# Designing a minibinder against serine O-acetyltransferase

The target, serine O-acetyltransferase from Enterocloster clostridioformis: MKFEKVFHKGREHFLKNHKIRSKIYSLFCRMFFHCDIPFKTDIDKSVYFCHDAFGVVINPNARIMGGGGVIQNGVLIGEIDDSHRAPIIKEGAFIGARAIILGPVVVGKNSKIGAGSVVLQDVPDGCTAVGNPARIIYK

The starting binder, 67 residues long: SEEDKLDKLLEQLLKIFENFGSGNFEEAKAKMKKILQKLKNNPGGDDDDMQVLEELYEFFYERRKKS

Co-folded model of the target and the binder:
Amino acid sequence: MKFEKVFHKGREHFLKNHKIRSKIYSLFCRMFFHCDIPFKTDIDKSVYFCHDAFGVVINPNARIMGGGGVIQNGVLIGEIDDSHRAPIIKEGAFIGARAIILGPVVVGKNSKIGAGSVVLQDVPDGCTAVGNPARIIYK
Amino acid sequence: SEEDKLDKLLEQLLKIFENFGSGNFEEAKAKMKKILQKLKNNPGGDDDDMQVLEELYEFFYERRKKS
């Protein structure tokens, strides 16, 4: 089974308070997908995860909005401190492989994050961020 | 209720998965097969849920044939 199908079905069970089924889906994800993405995480169903989310780690407080966004393998989306504020990834964003996005930043609509980049600031809509630390390439 | 019966079967199955490696392997395998058969015969079962359970069963109790 593909990651997206299993994740969103497991999340459906989590949201409906189907505790036993949610645990079964969590076990499946741990055994087969090699990622750490809690069902609590607000991820739109249209988001595509390359390589069945291999190596992806997403903080539960993150939000990944729809519009056909892409998360490549090895992406880390996390908090920077104990603030409980995590990144918001807006519609259609393309997050390149092994990118690291940290803190209470907004990755804009249809933006592109270069592979291996470390993003510590907002990325405006339609812009590209590359490098470590990432710099914005304005359109 | 039918949901209560289904949940009890799923809970038994989850406990067997969580305790994998403790106790008798063939006894656990046989019990899992019986529970899975009861779940397959339950009307209104979710096909995705059944596929997940069957793949987990194959991983824990039959995966060696593929390696």

The site was a largely helical surface of the target, where Ile20, Ile24, Tyr25, Leu27, Phe28, Met31 and Phe32 formed a hydrophobic patch. Around it lay Met1, His13 and the positively charged Lys5, Lys9, Arg21 and Lys23. The binder covered the patch with helices 1 and 3, while its Asp46, Asp48 and Asp49 made polar contacts. All structures and binding effects described here were computed, and none was measured.

Trial 1. V52I enlarged a helix 3 valine that rested against the target's Met1, Tyr25 and Phe28. Predicted affinity decreased relative to the starting design. Isoleucine kept those partners and also reached the target's Val6, so the contacts do not readily explain the loss.

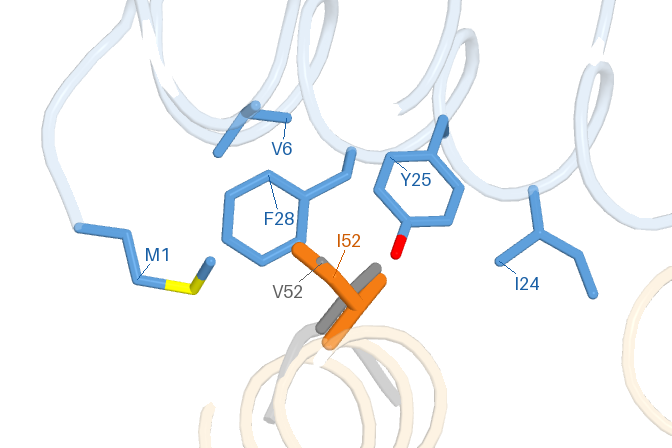
V52I, with the old side chain gray, the new one orange, and target Met1, Val6, Tyr25 and Phe28 blue. Here and below, any dashes link polar atoms that lie close in one sampled model; a bond that most other predictions lack is treated as absent in the text.

Trial 2. L6A trimmed a helix 1 leucine that only grazed the target's Arg21. With it installed, the design was predicted to be a far inferior binder. No reliable pose emerged. Leu6 may support the binder's own fold, which would make it important despite its slight contact.

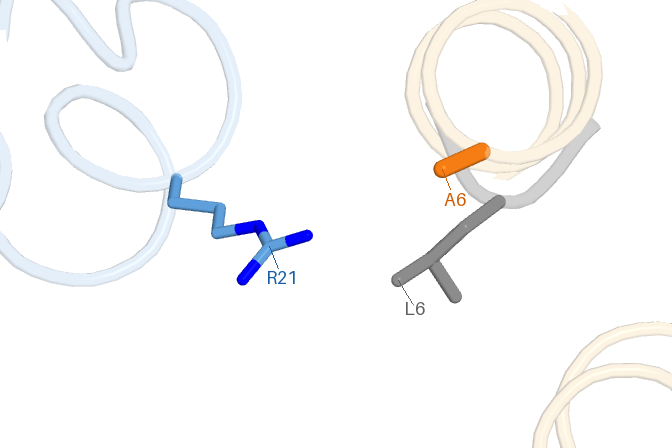
L6A laid onto the earlier pose, beside target Arg21.

Trial 3. F17R/D48Q/L56V changed Phe17, which lay on the target's Leu27; Asp48, which formed a salt bridge with its Lys5; and Leu56, which met its Leu27 and Phe28. Modelled affinity stood far below that of the running best. The binder sat differently, without that salt bridge, placing Arg17 on target Met31 and Val56 on Lys2, Val6 and Phe28. Lost charge pairing and altered packing may both have contributed.

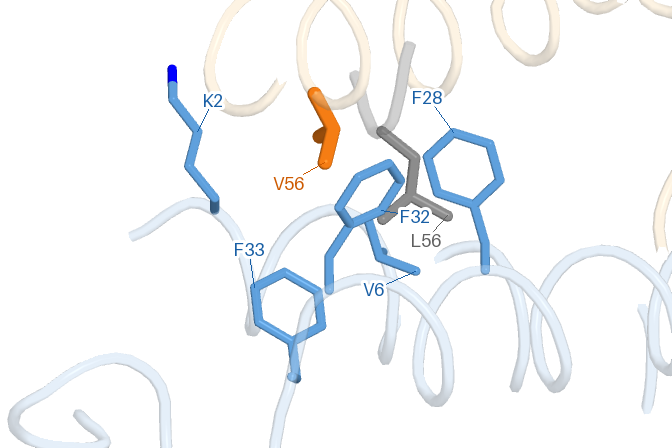
L56V with target Lys2, Val6 and Phe28, the old binder laid onto the new pose.

Trial 4. L6M/Q51M/V52T altered Leu6 near target Arg21, Gln51 on target Met1, and Val52 against Met1, Tyr25 and Phe28. Predicted binding was severely impaired. Both methionines kept their predecessors' contacts, while Thr52 left Met1 and hydrogen-bonded to Tyr25. A hydroxyl may be costly to bury here, though its effect was not isolated.

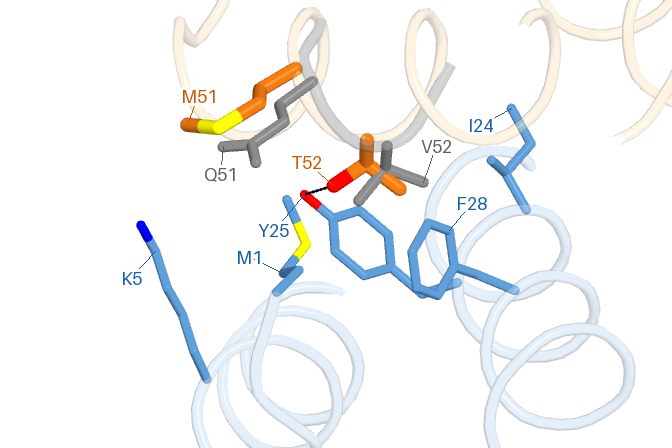
V52T and Q51M near target Met1, Tyr25 and Phe28.

Trial 5. L14K put a charge on helix 1 where leucine had leaned on the target's Lys23. Computed affinity decreased sharply against the running best. The pose changed, and Lys14 lay against target Leu27. Repulsion from Lys23 and the loss of a hydrophobic side chain are both plausible causes.

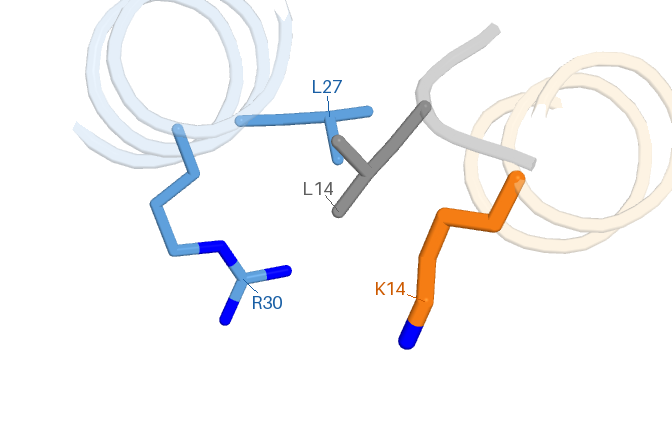
L14K with target Leu27 and Arg30, the old binder laid onto the new pose.

Trial 6. D7E lengthened a helix 1 aspartate that scarcely reached the target's Ile20 and Arg21. The result was predicted to be a superior binder and became the running best. Glu7 settled against Ile20, suggesting that the extra methylene supplied useful reach while keeping a negative charge near a basic surface.

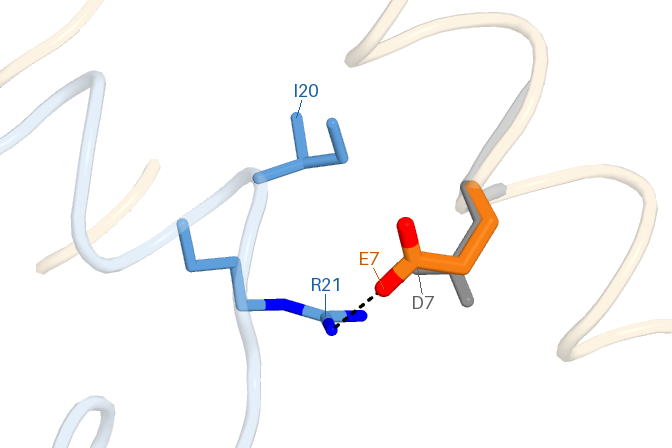
D7E beside target Ile20 and Arg21.

Trial 7. G44A/E55G/F59I changed a loop glycine with no lasting target contact, Glu55 on the target's Met1 and Phe28, and Phe59 on its Met31 and Phe32. Predicted affinity stood above that of the running best, and all three substitutions were carried forward with D7E. Ile59 kept both partners, Gly55 only brushed Phe28, and Ala44 stayed off the target. Asp48 also lost contact with target Lys9, and Val52 with Met1. These contacts do not explain the gain, and no single substitution can take the credit.

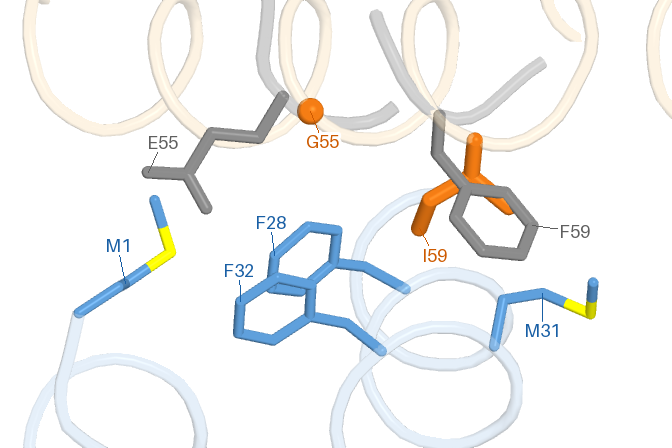
F59I and E55G with target Met1, Phe28, Met31 and Phe32.

Trial 8. V52I was tried on the new running best, where the valine touched target Tyr25 and Phe28. Modelled binding was greatly impaired. Ile52 traded Phe28 for Lys5 and Lys9, and the binder lost Asp48's salt bridge to Lys5 and Asp49's backbone hydrogen bond to Tyr25. The added bulk probably disturbed the neighbouring polar contacts.

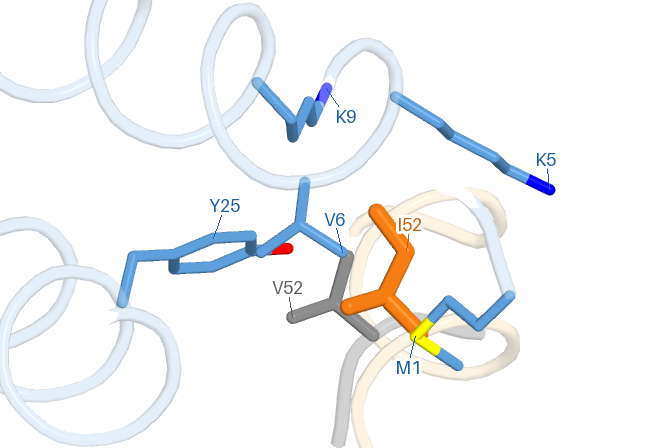
V52I with target Lys5, Lys9 and Tyr25, the old binder laid onto the new pose.

Trial 9. I59W replaced the helix 3 isoleucine lying on target Met31 and Phe32. Expected affinity decreased relative to the running best. Tryptophan kept both contacts, but the binder's Phe60 lost its hold on Met31, perhaps crowded away by the large ring.

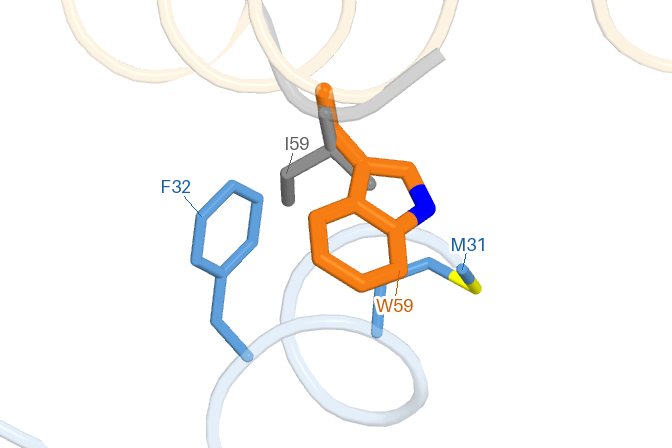
I59W against target Met31 and Phe32.

Trial 10. S22K/V52I/Y57F changed Val52, on target Tyr25 and Phe28, along with a loop serine and a helix 3 tyrosine that had no consistent target partner. The design was predicted to be a much inferior binder. Lys22 and Phe57 stayed off the target, while Ile52 again moved to Lys5 and Lys9 and the same polar bonds broke. Trial 8 suggests that V52I alone was enough to do this.

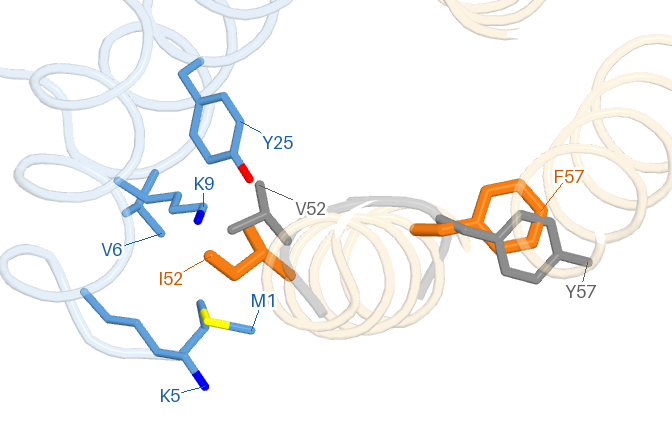
V52I and Y57F with target Lys5, Lys9 and Tyr25, the old binder laid onto the new pose.

Trial 11. E7V/V52L/F60V replaced Glu7 on target Ile20, Val52 on Tyr25 and Phe28, and Phe60 on Leu27 and Met31. Computed affinity stood far below that of the running best. Val7 still met Ile20 and Leu52 added target Val6 and Ile24, but Val60 no longer engaged the patch. The missing ring, the missing charge or the bulk at position 52 could each have mattered.

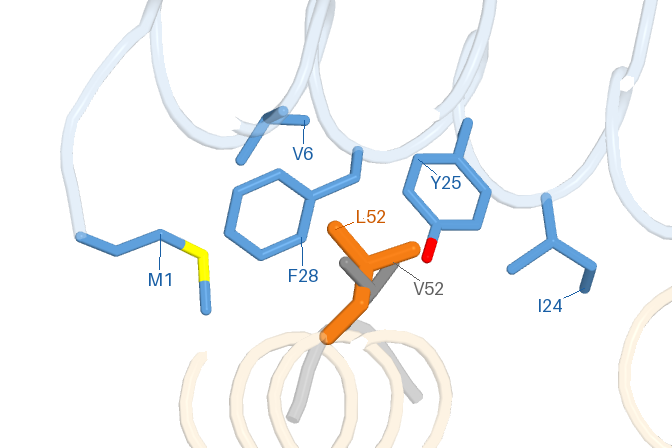
V52L among target Val6, Ile24, Tyr25 and Phe28.

Trial 12. E11K reversed the charge of a helix 1 residue resting on target Ile20. Predicted binding was impaired. Lys11 kept that contact, which points to electrostatics: the target's nearby Arg21 and Lys23 probably favor an acidic neighbour.

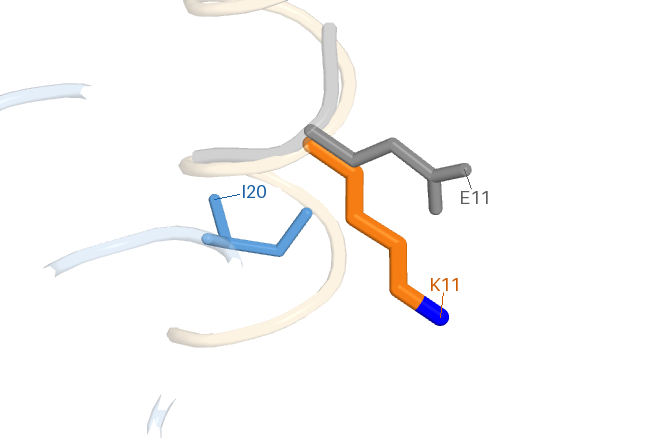
E11K beside target Ile20.

Trial 13. E7K/G55L/L56Y changed Glu7 on target Ile20, Gly55 at the edge of Phe28, and Leu56 on Leu27 and Phe28. Modelled affinity decreased steeply from the running best. Lys7 stayed on Ile20, Leu55 reached target Met1, and Tyr56 exchanged Leu27 for Met31. The binder's Leu53 left Ile24 and its Asp49 lost the backbone bond to Tyr25, so the larger side chains may have displaced helix 3.

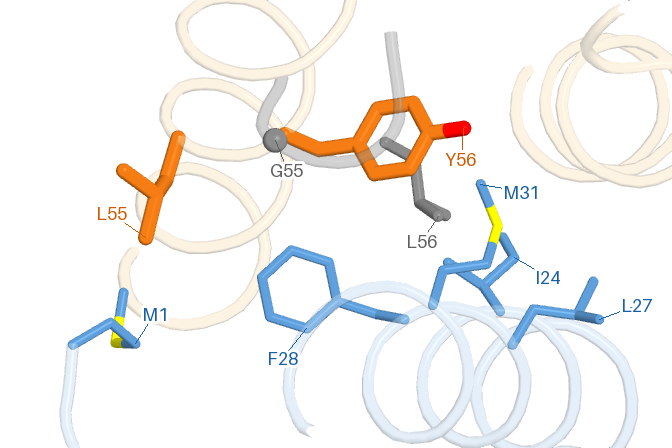
L56Y and G55L with target Met1, Leu27, Phe28 and Met31.

Trial 14. L6Q/E7R/D46N altered Leu6 near target Arg21, Glu7 on Ile20, and the loop aspartate paired with target Lys9. The prediction was for a far inferior binder. Gln6 still skimmed Arg21, but neither Arg7 nor Asn46 held a target contact. Removing two acids and adding a base likely suited this positive site poorly, although losing Leu6 may also have hurt.

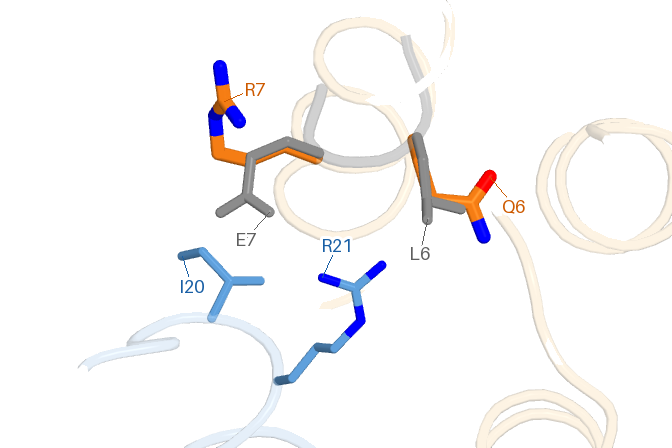
E7R and L6Q near target Ile20 and Arg21.

Trial 15. E2D shortened a glutamate at the start of helix 1, outside the interface. Predicted affinity stood about level with that of the running best, and the substitution was not kept. Asp2 preserved the charge and likewise found no target partner.

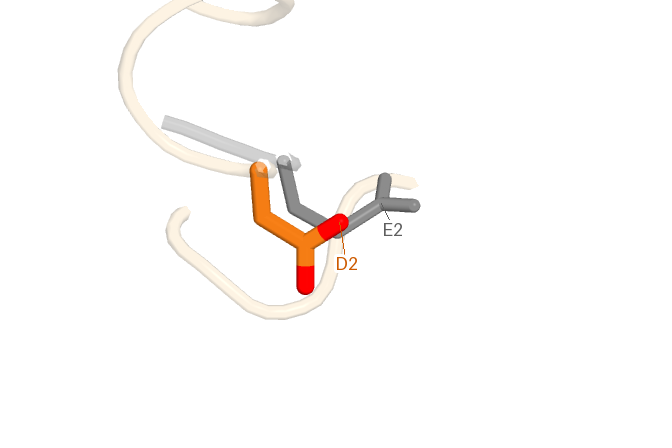
E2D, with no target residue close enough to draw.

Trial 16. L6N/F17L/L56F changed Leu6 near target Arg21, Phe17 on Leu27, and Leu56 on Leu27 and Phe28. Computed binding was badly impaired. Asn6 lost touch with the target, Leu17 moved to its Ile24 and Phe28, and Phe56 lay on its Phe28 and Phe32. New hydrophobic contacts formed elsewhere, but Asp48's salt bridge and Asp49's backbone bond disappeared. The repacking may have pulled these polar groups out of line, with the loss of Leu6 another possible cause.

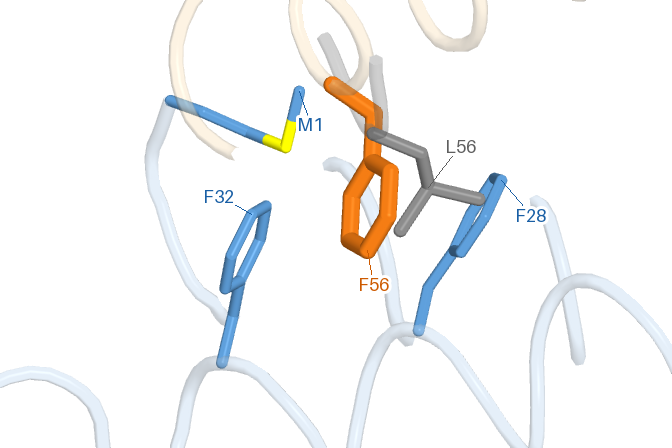
L56F with target Phe28 and Phe32, the old binder laid onto the new pose.

The best design overall came from trial 7. It carried D7E/G44A/E55G/F59I, had a confidently modelled interface, and was predicted to bind better than the start.

Its sequence: SEEDKLEKLLEQLLKIFENFGSGNFEEAKAKMKKILQKLKNNPAGDDDDMQVLEGLYEIFYERRKKS

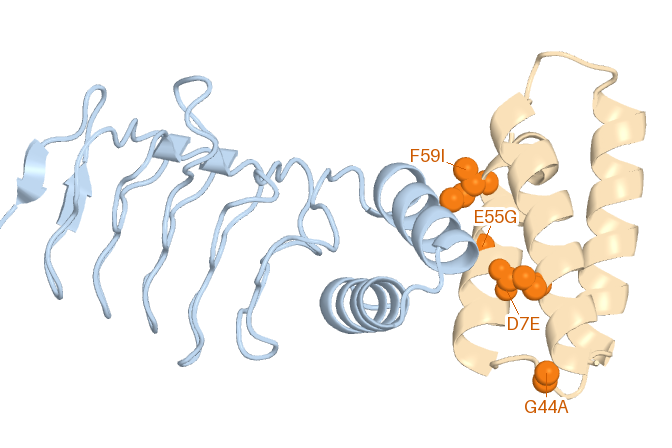
The final complex, with the target pale blue, the binder pale orange and side chains that differ from the start as orange spheres.

For this target, the predictions favored a hydrophobic face bordered by acids. On binder helix 1, Leu10, Leu14 and Phe17 covered the target from Ile20 to Leu27. On helix 3, Val52, Leu53, Leu56, Ile59 and Phe60 covered it from Ile24 to Phe32, with Gln51 on Met1. Position 52 did best as valine, and position 59 preferred isoleucine to tryptophan. Among the binder's acids, glutamate suited positions 7 and 11 beside target Ile20, Asp46 and Asp48 paired with Lys9 and Lys5, and Asp49 engaged His13, Arg21 and Tyr25.

The predictions disfavored lysine at binder positions 11 and 14, extra bulk at 52, and trimming Leu6, however peripheral it looked. Replacements of Phe17, Asp46, Asp48, Leu56 and Phe60 were tried only in combinations, so the case for keeping each is less certain. Variants that gained hydrophobic contacts while losing the Asp48 salt bridge or the Asp49 backbone bond were consistently predicted to bind worse.